# Designing a minibinder for translation initiation factor 5A

The target is eukaryotic translation initiation factor 5A from Plasmodiophoridae.

Target sequence: MADESSENASKMTPIKAGSLKKGGYLQIKGHPCKIMSMSTSKTGKHGHAKMNIVGVDVLTSKKYEDMTPTSHTVMVPIVTKTEFQVIDIADGYVHIMDEDGTPIEDVKLPEDELGTQIQEAFEAGDKDVLVTVLQAPEGEDANQANWVRMIVSFKTVGQ

Starting binder: MSEERRRFLRELYDGMLRDLQELAKELAEFYGTEEGRRARREVNILKVYLNYVEKNPDLYEDNAPIIIYNIAYARLRRALERLREARRRR

Folding the sequences together gives this model.
């Protein structure tokens, strides 16, 4: 089995704020955001360049803003989408297994029509149900952040 | 491993996955019961495991997946029989 502890300990990557690009990711106030806009300003004769950054949380779609000097170190979250087969649905949670066979049982079944469709497909029992799970870190510090998982789509596979 | 042996094992794993799907279909009417839901979970775990093994031919040299399947499948078939018997008594 590949050693996954080094990747799991690295939920975020440090970078200088001046290196950020629109459409990239940024951890803003502990939230994993996609950068929607950036602008740079200088304050007075002796001011240093600062960036105003607007991002949208990939998990909640909420808007967050931050203003930071271009020389400041900021954190870029690792954001992934992975497809998993549904093992079970219990108590409003979807159960899946990671690649090394460890159960993950804390993925919330969506409460909207997506969740209803997933539940119905699973209860029908005639096809495998595969969910696409978005994973991103929540928290400001790479050592204290927690992985958060959210289902964003599903499909069924016959056999 | 010879290509003939590899093809045989792929076909064996395909058959095991088909047998699990048929078992899942037969179990479906019992998903209102706790034993039926536990059996469904176990079938799904086996499917995930066997799909992984089938896609990784380096694992074909290890007979453990076949042994695990045979033990689990027999137990699941016995669980299905218990569920069918319990319903007949109703």
């Amino acid at each position: 089995m590949a050693d996954e502890s080094s990747e799991n300990a690295s939920k975020m990557t440090p970078i200088k704020a001046g290196s950020l690009k629109k459409g990239g990711y940024l951890q803003i106030k502990g939230h994993p955001c996609k950068i929607m806009s950036m602008s740079t300003s200088k304050t007075g004769k002796h001011g240093h360049a600062k960036m105003n950054i607007v991002g949208v949380d990939v998990l909640t779609s909420k808007k967050y803003e931050d203003m930071t000097p271009t020389s400041h170190t900021v954190m870029v979250p690792i954001v992934t989408k992975t497809e998993f087969q549904v093992i079970d649905i219990a108590d409003g949670y979807v159960h899946i297994m990671d690649e090394d066979g460890t159960p993950i049982e804390d993925v919330k079944l969506p409460e909207d029509e997506l969740g209803t469709q997933i539940q119905e497909a699973f209860e029908a029992g005639d096809k495998d149900v595969l969910v696409t799970v978005l994973q991103a870190p929540e928290g400001e510090d790479a050592n204290q952040a927690n992985w958060v998982r959210m289902i964003v789509s599903f499909k069924t596979v016959g056999q | 491993m010879s290509e003939e042996r590899r093809r045989f094992l792929r076909e064996l794993y395909d058959g095991m996955l088909r047998d699990l799907q048929e078992l899942a279909k037969e179990l479906a009417e019992f998903y209102g019961t706790e034993e039926g839901r536990r059996a469904r979970r176990e079938v799904n775990i086996l499917k995930v495991y066997l799909n992984y093994v089938e896609k990784n031919p380096d694992l074909y040299e290890d007979n453990a997946p076949i042994i695990i399947y045979n033990i689990a499948y027999a137990r699941l078939r016995r669980a299905l029989e218990r569920l069918r018997e319990a319903r007949r008594r109703r």

Every structure and outcome here is computed, with nothing measured at the bench.

## Q21D, R40G and V48T

Will Q21D, R40G and V48T let the binder engage the target more strongly? No, far less strongly, by prediction. In the starting binder, Q21 hydrogen-bonds to the backbone of target D126, R40 forms salt bridges with target D88 and E123, and V48 rests against target Q85. The variant cannot be placed reliably, and no single swap can be blamed. The starting design remains the incumbent, our best so far.

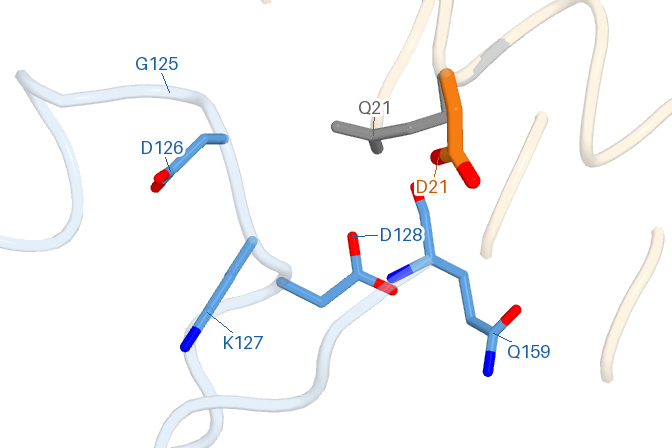
Q21D overlaid on the earlier pose, with the old side chain gray, the new one orange and target G125, D126, K127, D128 and Q159 blue. Throughout, dashed lines are the polar contacts of just the one model drawn; the text counts only contacts that most of the models share.

## N44W

What happens to affinity when N44W is introduced? Predicted affinity falls sharply. N44, on the binder's second helix, sits against target I87 and hydrogen-bonds to its backbone. With tryptophan, no convincing complex emerges, probably because the large ring cannot fit where the small amide does. The incumbent stays.

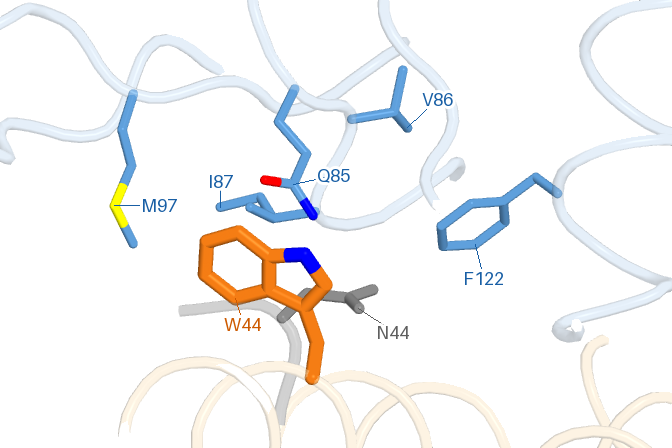
N44W beside target Q85, V86, I87, M97 and F122.

## R40S, I45V and K47F

Are R40S, I45V and K47F likely to harm binding? Yes, the predicted harm is large. The swaps remove two positive charges from helix 2, which paired with target D88, E123 and D128, and shorten a side chain touching target I87 and M97. Any of these could matter, and the new pose is too uncertain to interpret. None is kept.

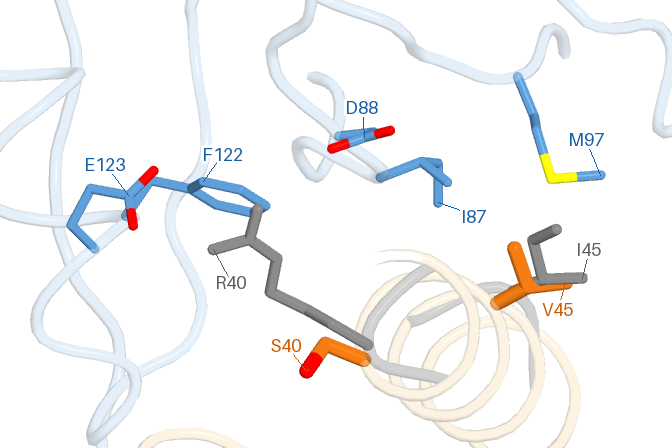
I45V and R40S overlaid on the earlier pose, with target I87, D88, M97, F122 and E123.

## R40E

Is R40E harmful or helpful to the complex? Harmful, as modelled. Arginine pairs with target D88 and E123 and leans on F122, whereas glutamate finds no lasting partner, plausibly because those acids repel it. The binder shifts, losing Q21's hydrogen bond and gaining contacts with target D88 and M97 through other residues. These do not compensate, so R40 stays.

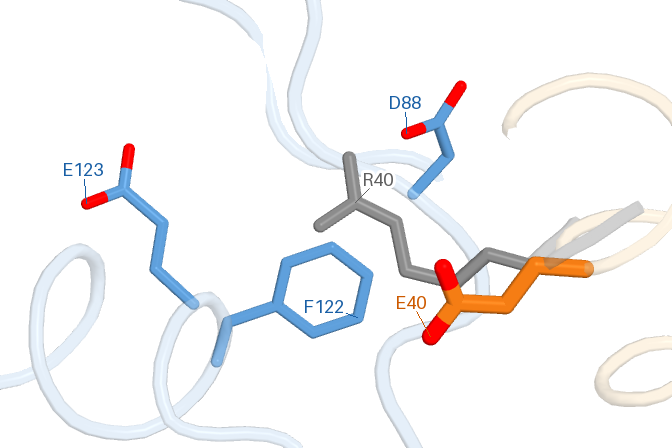
R40E with target D88, F122 and E123.

## A24V, Y31V and R41Y

Quick check on A24V, Y31V and R41Y: gain, loss or wash? A large predicted loss. Binder A24 and Y31 only graze the target, while R41 touches target I87, hydrogen-bonds to H95 and forms a salt bridge with E105. That makes R41Y the natural suspect, but the swaps come together and leave no trustworthy pose. The incumbent stands.

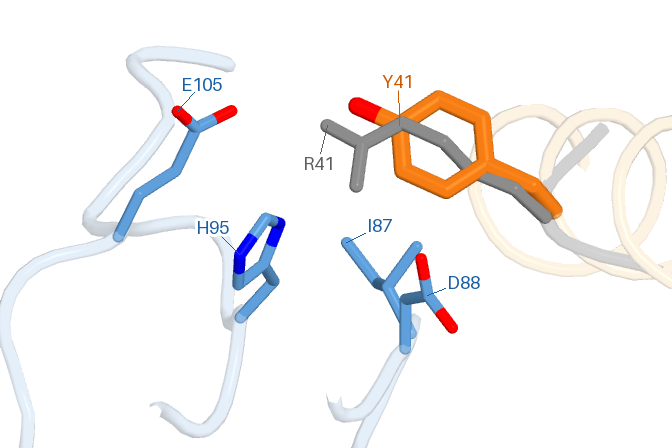
R41Y with target I87, D88, H95 and E105.

## L17Y

Will L17Y let the binder engage the target more strongly? Yes, more strongly, by prediction. Leucine on helix 1 makes no consistent contact, but tyrosine hydrogen-bonds to target D128, presumably thanks to its longer reach and hydroxyl group.

The pose shifts too. Binder R40 trades its salt bridge with target E123 for a hydrogen bond to the backbone of F122, binder Y52 meets target E99, and binder Q21 lets go of the target's D126 backbone. This variant becomes the incumbent.

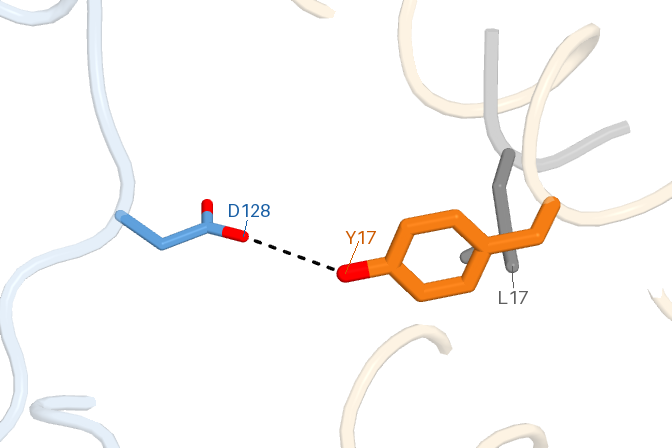
L17Y with target D128.

## R40Q

What happens to affinity with R40Q? Computed affinity falls. Arginine now lies against target F122 and bonds to its backbone, while glutamine merely brushes target G125. The shorter, neutral side chain seems a poor substitute, even with binder Y31 and Y52 picking up contacts. R40 is retained.

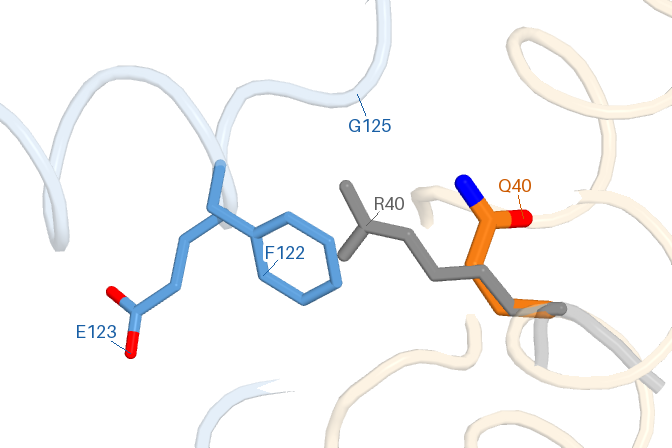
R40Q with target F122, E123 and G125.

## E29K, V43A and A79V

Are E29K, V43A and A79V likely to harm binding? No, they are predicted to benefit it. These positions, one on each helix, have no stable target contact before or after, so direct interactions do not explain the result.

Elsewhere, binder Q21 gains a hydrogen bond to target D128, and binder K25 and Y31 settle against target D126 and F122, respectively. Binder R41 loses a salt bridge to target D88, and binder Y52 leaves target E99. All three swaps join the incumbent.

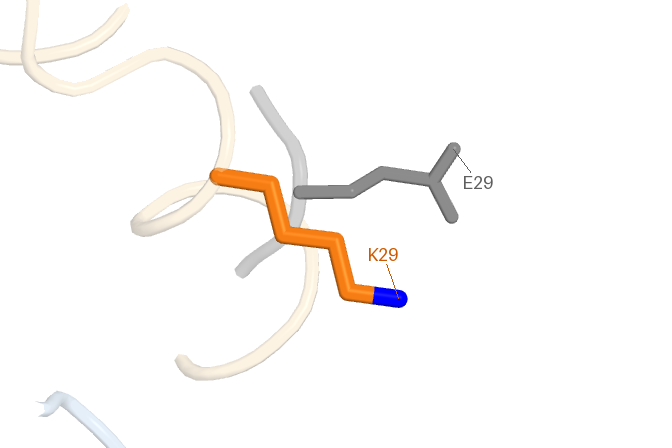
E29K, with no target residue near enough to draw.

## Y31R, R40F and V48L

Are Y31R, R40F and V48L harmful or helpful to the complex? Very harmful, as modelled. In the binder's loop, R31 keeps tyrosine's contacts with target I89 and F122 and adds a salt bridge to D88. Binder L48 adds contact with target I87. Binder F40 still touches target F122 but cannot hydrogen-bond to its backbone, and binder Q21 loses its bond to target D128.

Losing R40 is a plausible cause, given the single swaps there, though it is not isolated here. Despite its new contacts, the variant is dropped.

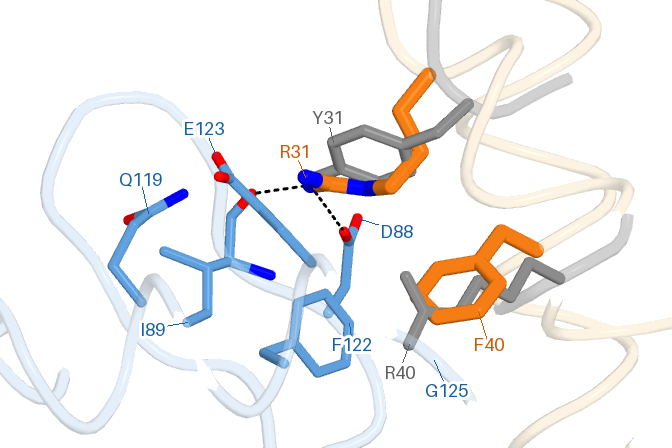
Y31R and R40F with target D88, I89, Q119, F122, E123 and G125.

## E4A, N51H and R78E

E4A, N51H and R78E together: gain, loss or wash? A predicted gain. Binder N51 only skims target Q85, and none of the new side chains holds on to the target. Further along helix 2, however, Y52 regains contact with target E99 and binder K55 forms a salt bridge to it. The benefit may be indirect, and no one swap can claim it. All three carry forward.

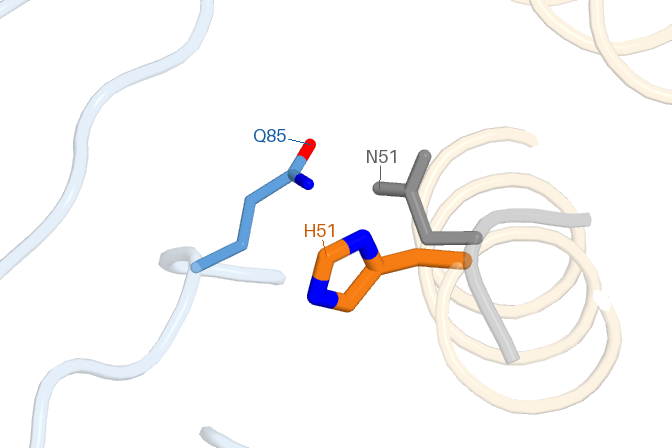
N51H with target Q85.

## E11R

Will E11R let the binder engage the target more strongly? No, about as strongly, by prediction. Neither side chain at this helix 1 position keeps contact with the target, which may be why reversing the charge matters so little. The incumbent keeps E11.

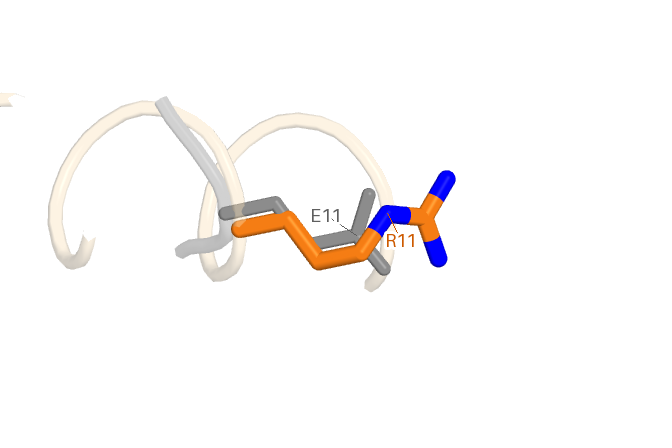
E11R, with no target residue close enough to show.

## Q21M

What happens to affinity when Q21M is introduced? Modelled affinity falls. Glutamine hydrogen-bonds to target D128 and Q159, whereas methionine simply rests on target G158. Binder R41 also loses its bond to target H95, and binder Y52 and K55 part from target E99. A long, nonpolar side chain may sit awkwardly in this polar spot. Q21 stays.

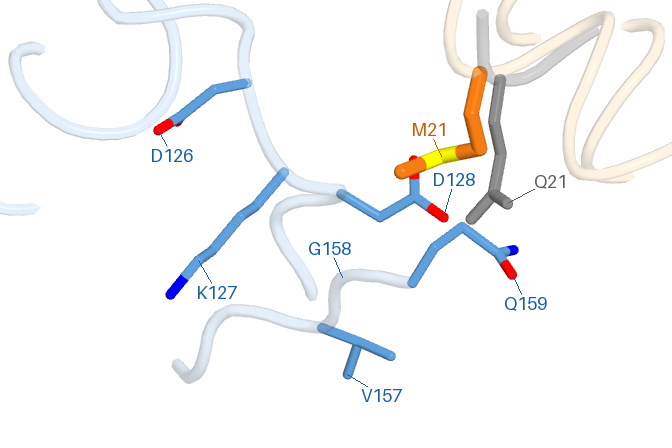
Q21M with target D126, K127, D128, V157, G158 and Q159.

## R41N

Is R41N likely to harm binding? Yes, it is predicted to. Asparagine still touches target I87 and D88, and even hydrogen-bonds to D88, but arginine's links to target H95 and E105 disappear. Reach and positive charge probably both count here. The incumbent is unchanged.

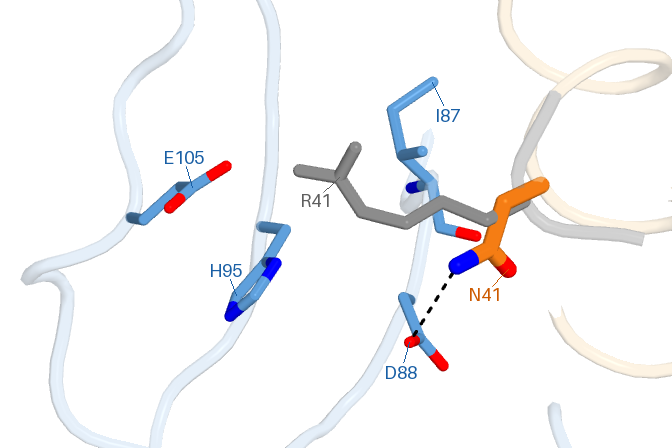
R41N with target I87, D88, H95 and E105.

## Q21S

Is Q21S harmful or helpful to the complex? Neither; the prediction is roughly neutral. Serine gives up the hydrogen bonds to target D128 and Q159 but still touches Q159, as binder Y17 now does too. Those bonds therefore look dispensable, suggesting that methionine's trouble lies in its size or greasiness. The swap is not adopted.

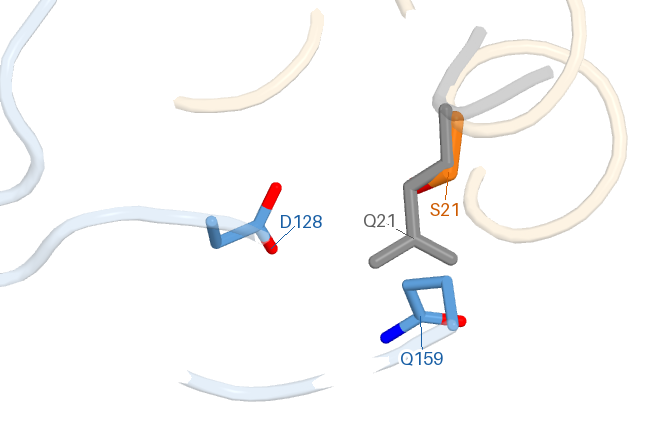
Q21S with target D128 and Q159.

## I45M

Quick check on I45M: gain, loss or wash? A predicted wash. Both side chains nestle against target I87 and M97, so this hydrophobic patch appears to accept either shape. The incumbent keeps I45.

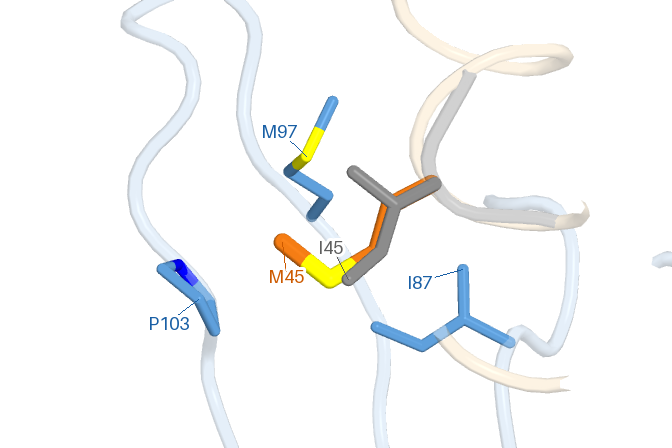
I45M with target I87, M97 and P103.

## The resulting design

The best design combines L17Y with E29K, V43A, A79V, E4A, N51H and R78E. It is predicted to be far better than the start, with a confidently modelled interface.

Final binder: MSEARRRFLRELYDGMYRDLQELAKELAKFYGTEEGRRARREANILKVYLHYVEKNPDLYEDNAPIIIYNIAYARLREVLERLREARRRR

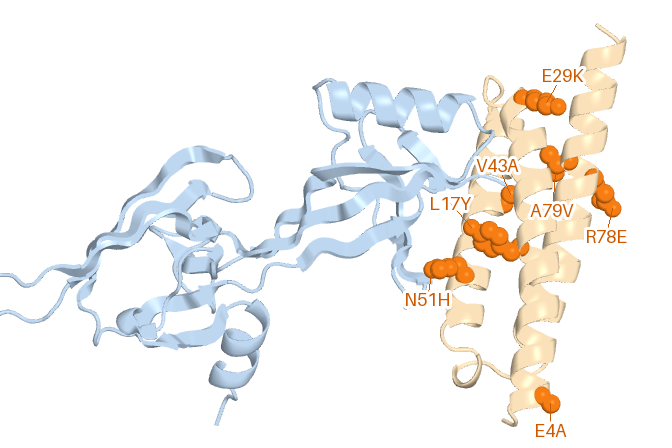
The whole final complex, with the target pale blue, the binder pale orange and side chains that differ from the start as orange spheres.

## What this target wants from a binder

The predictions favor a helix laid against the target's strands, with hydrophobic contacts in the middle and positive charges around them. Binder I45 and V48 cover target Q85, I87 and M97, and methionine also serves at 45. Beside them, the compact amide of binder N44 bonds to the backbone of target I87.

Arginine is favored at binder position 40, reaching target F122, and at 41, reaching target H95 and E105. Binder R37, K47 and K55 pair with target D88, D128 and E99, respectively, while binder Y31 and Y52 bond to the backbones of target I89 and M97. No single swap tests those last five binder positions.

On helix 1, the predictions favor tyrosine at 17, hydrogen-bonding to target Q85 and D128, and a neutral polar residue such as glutamine or serine at 21. Changes away from the interface are also worth exploring. What the predictions argue against is a bulky ring at 44, methionine at 21, and giving up the arginine at either 40 or 41.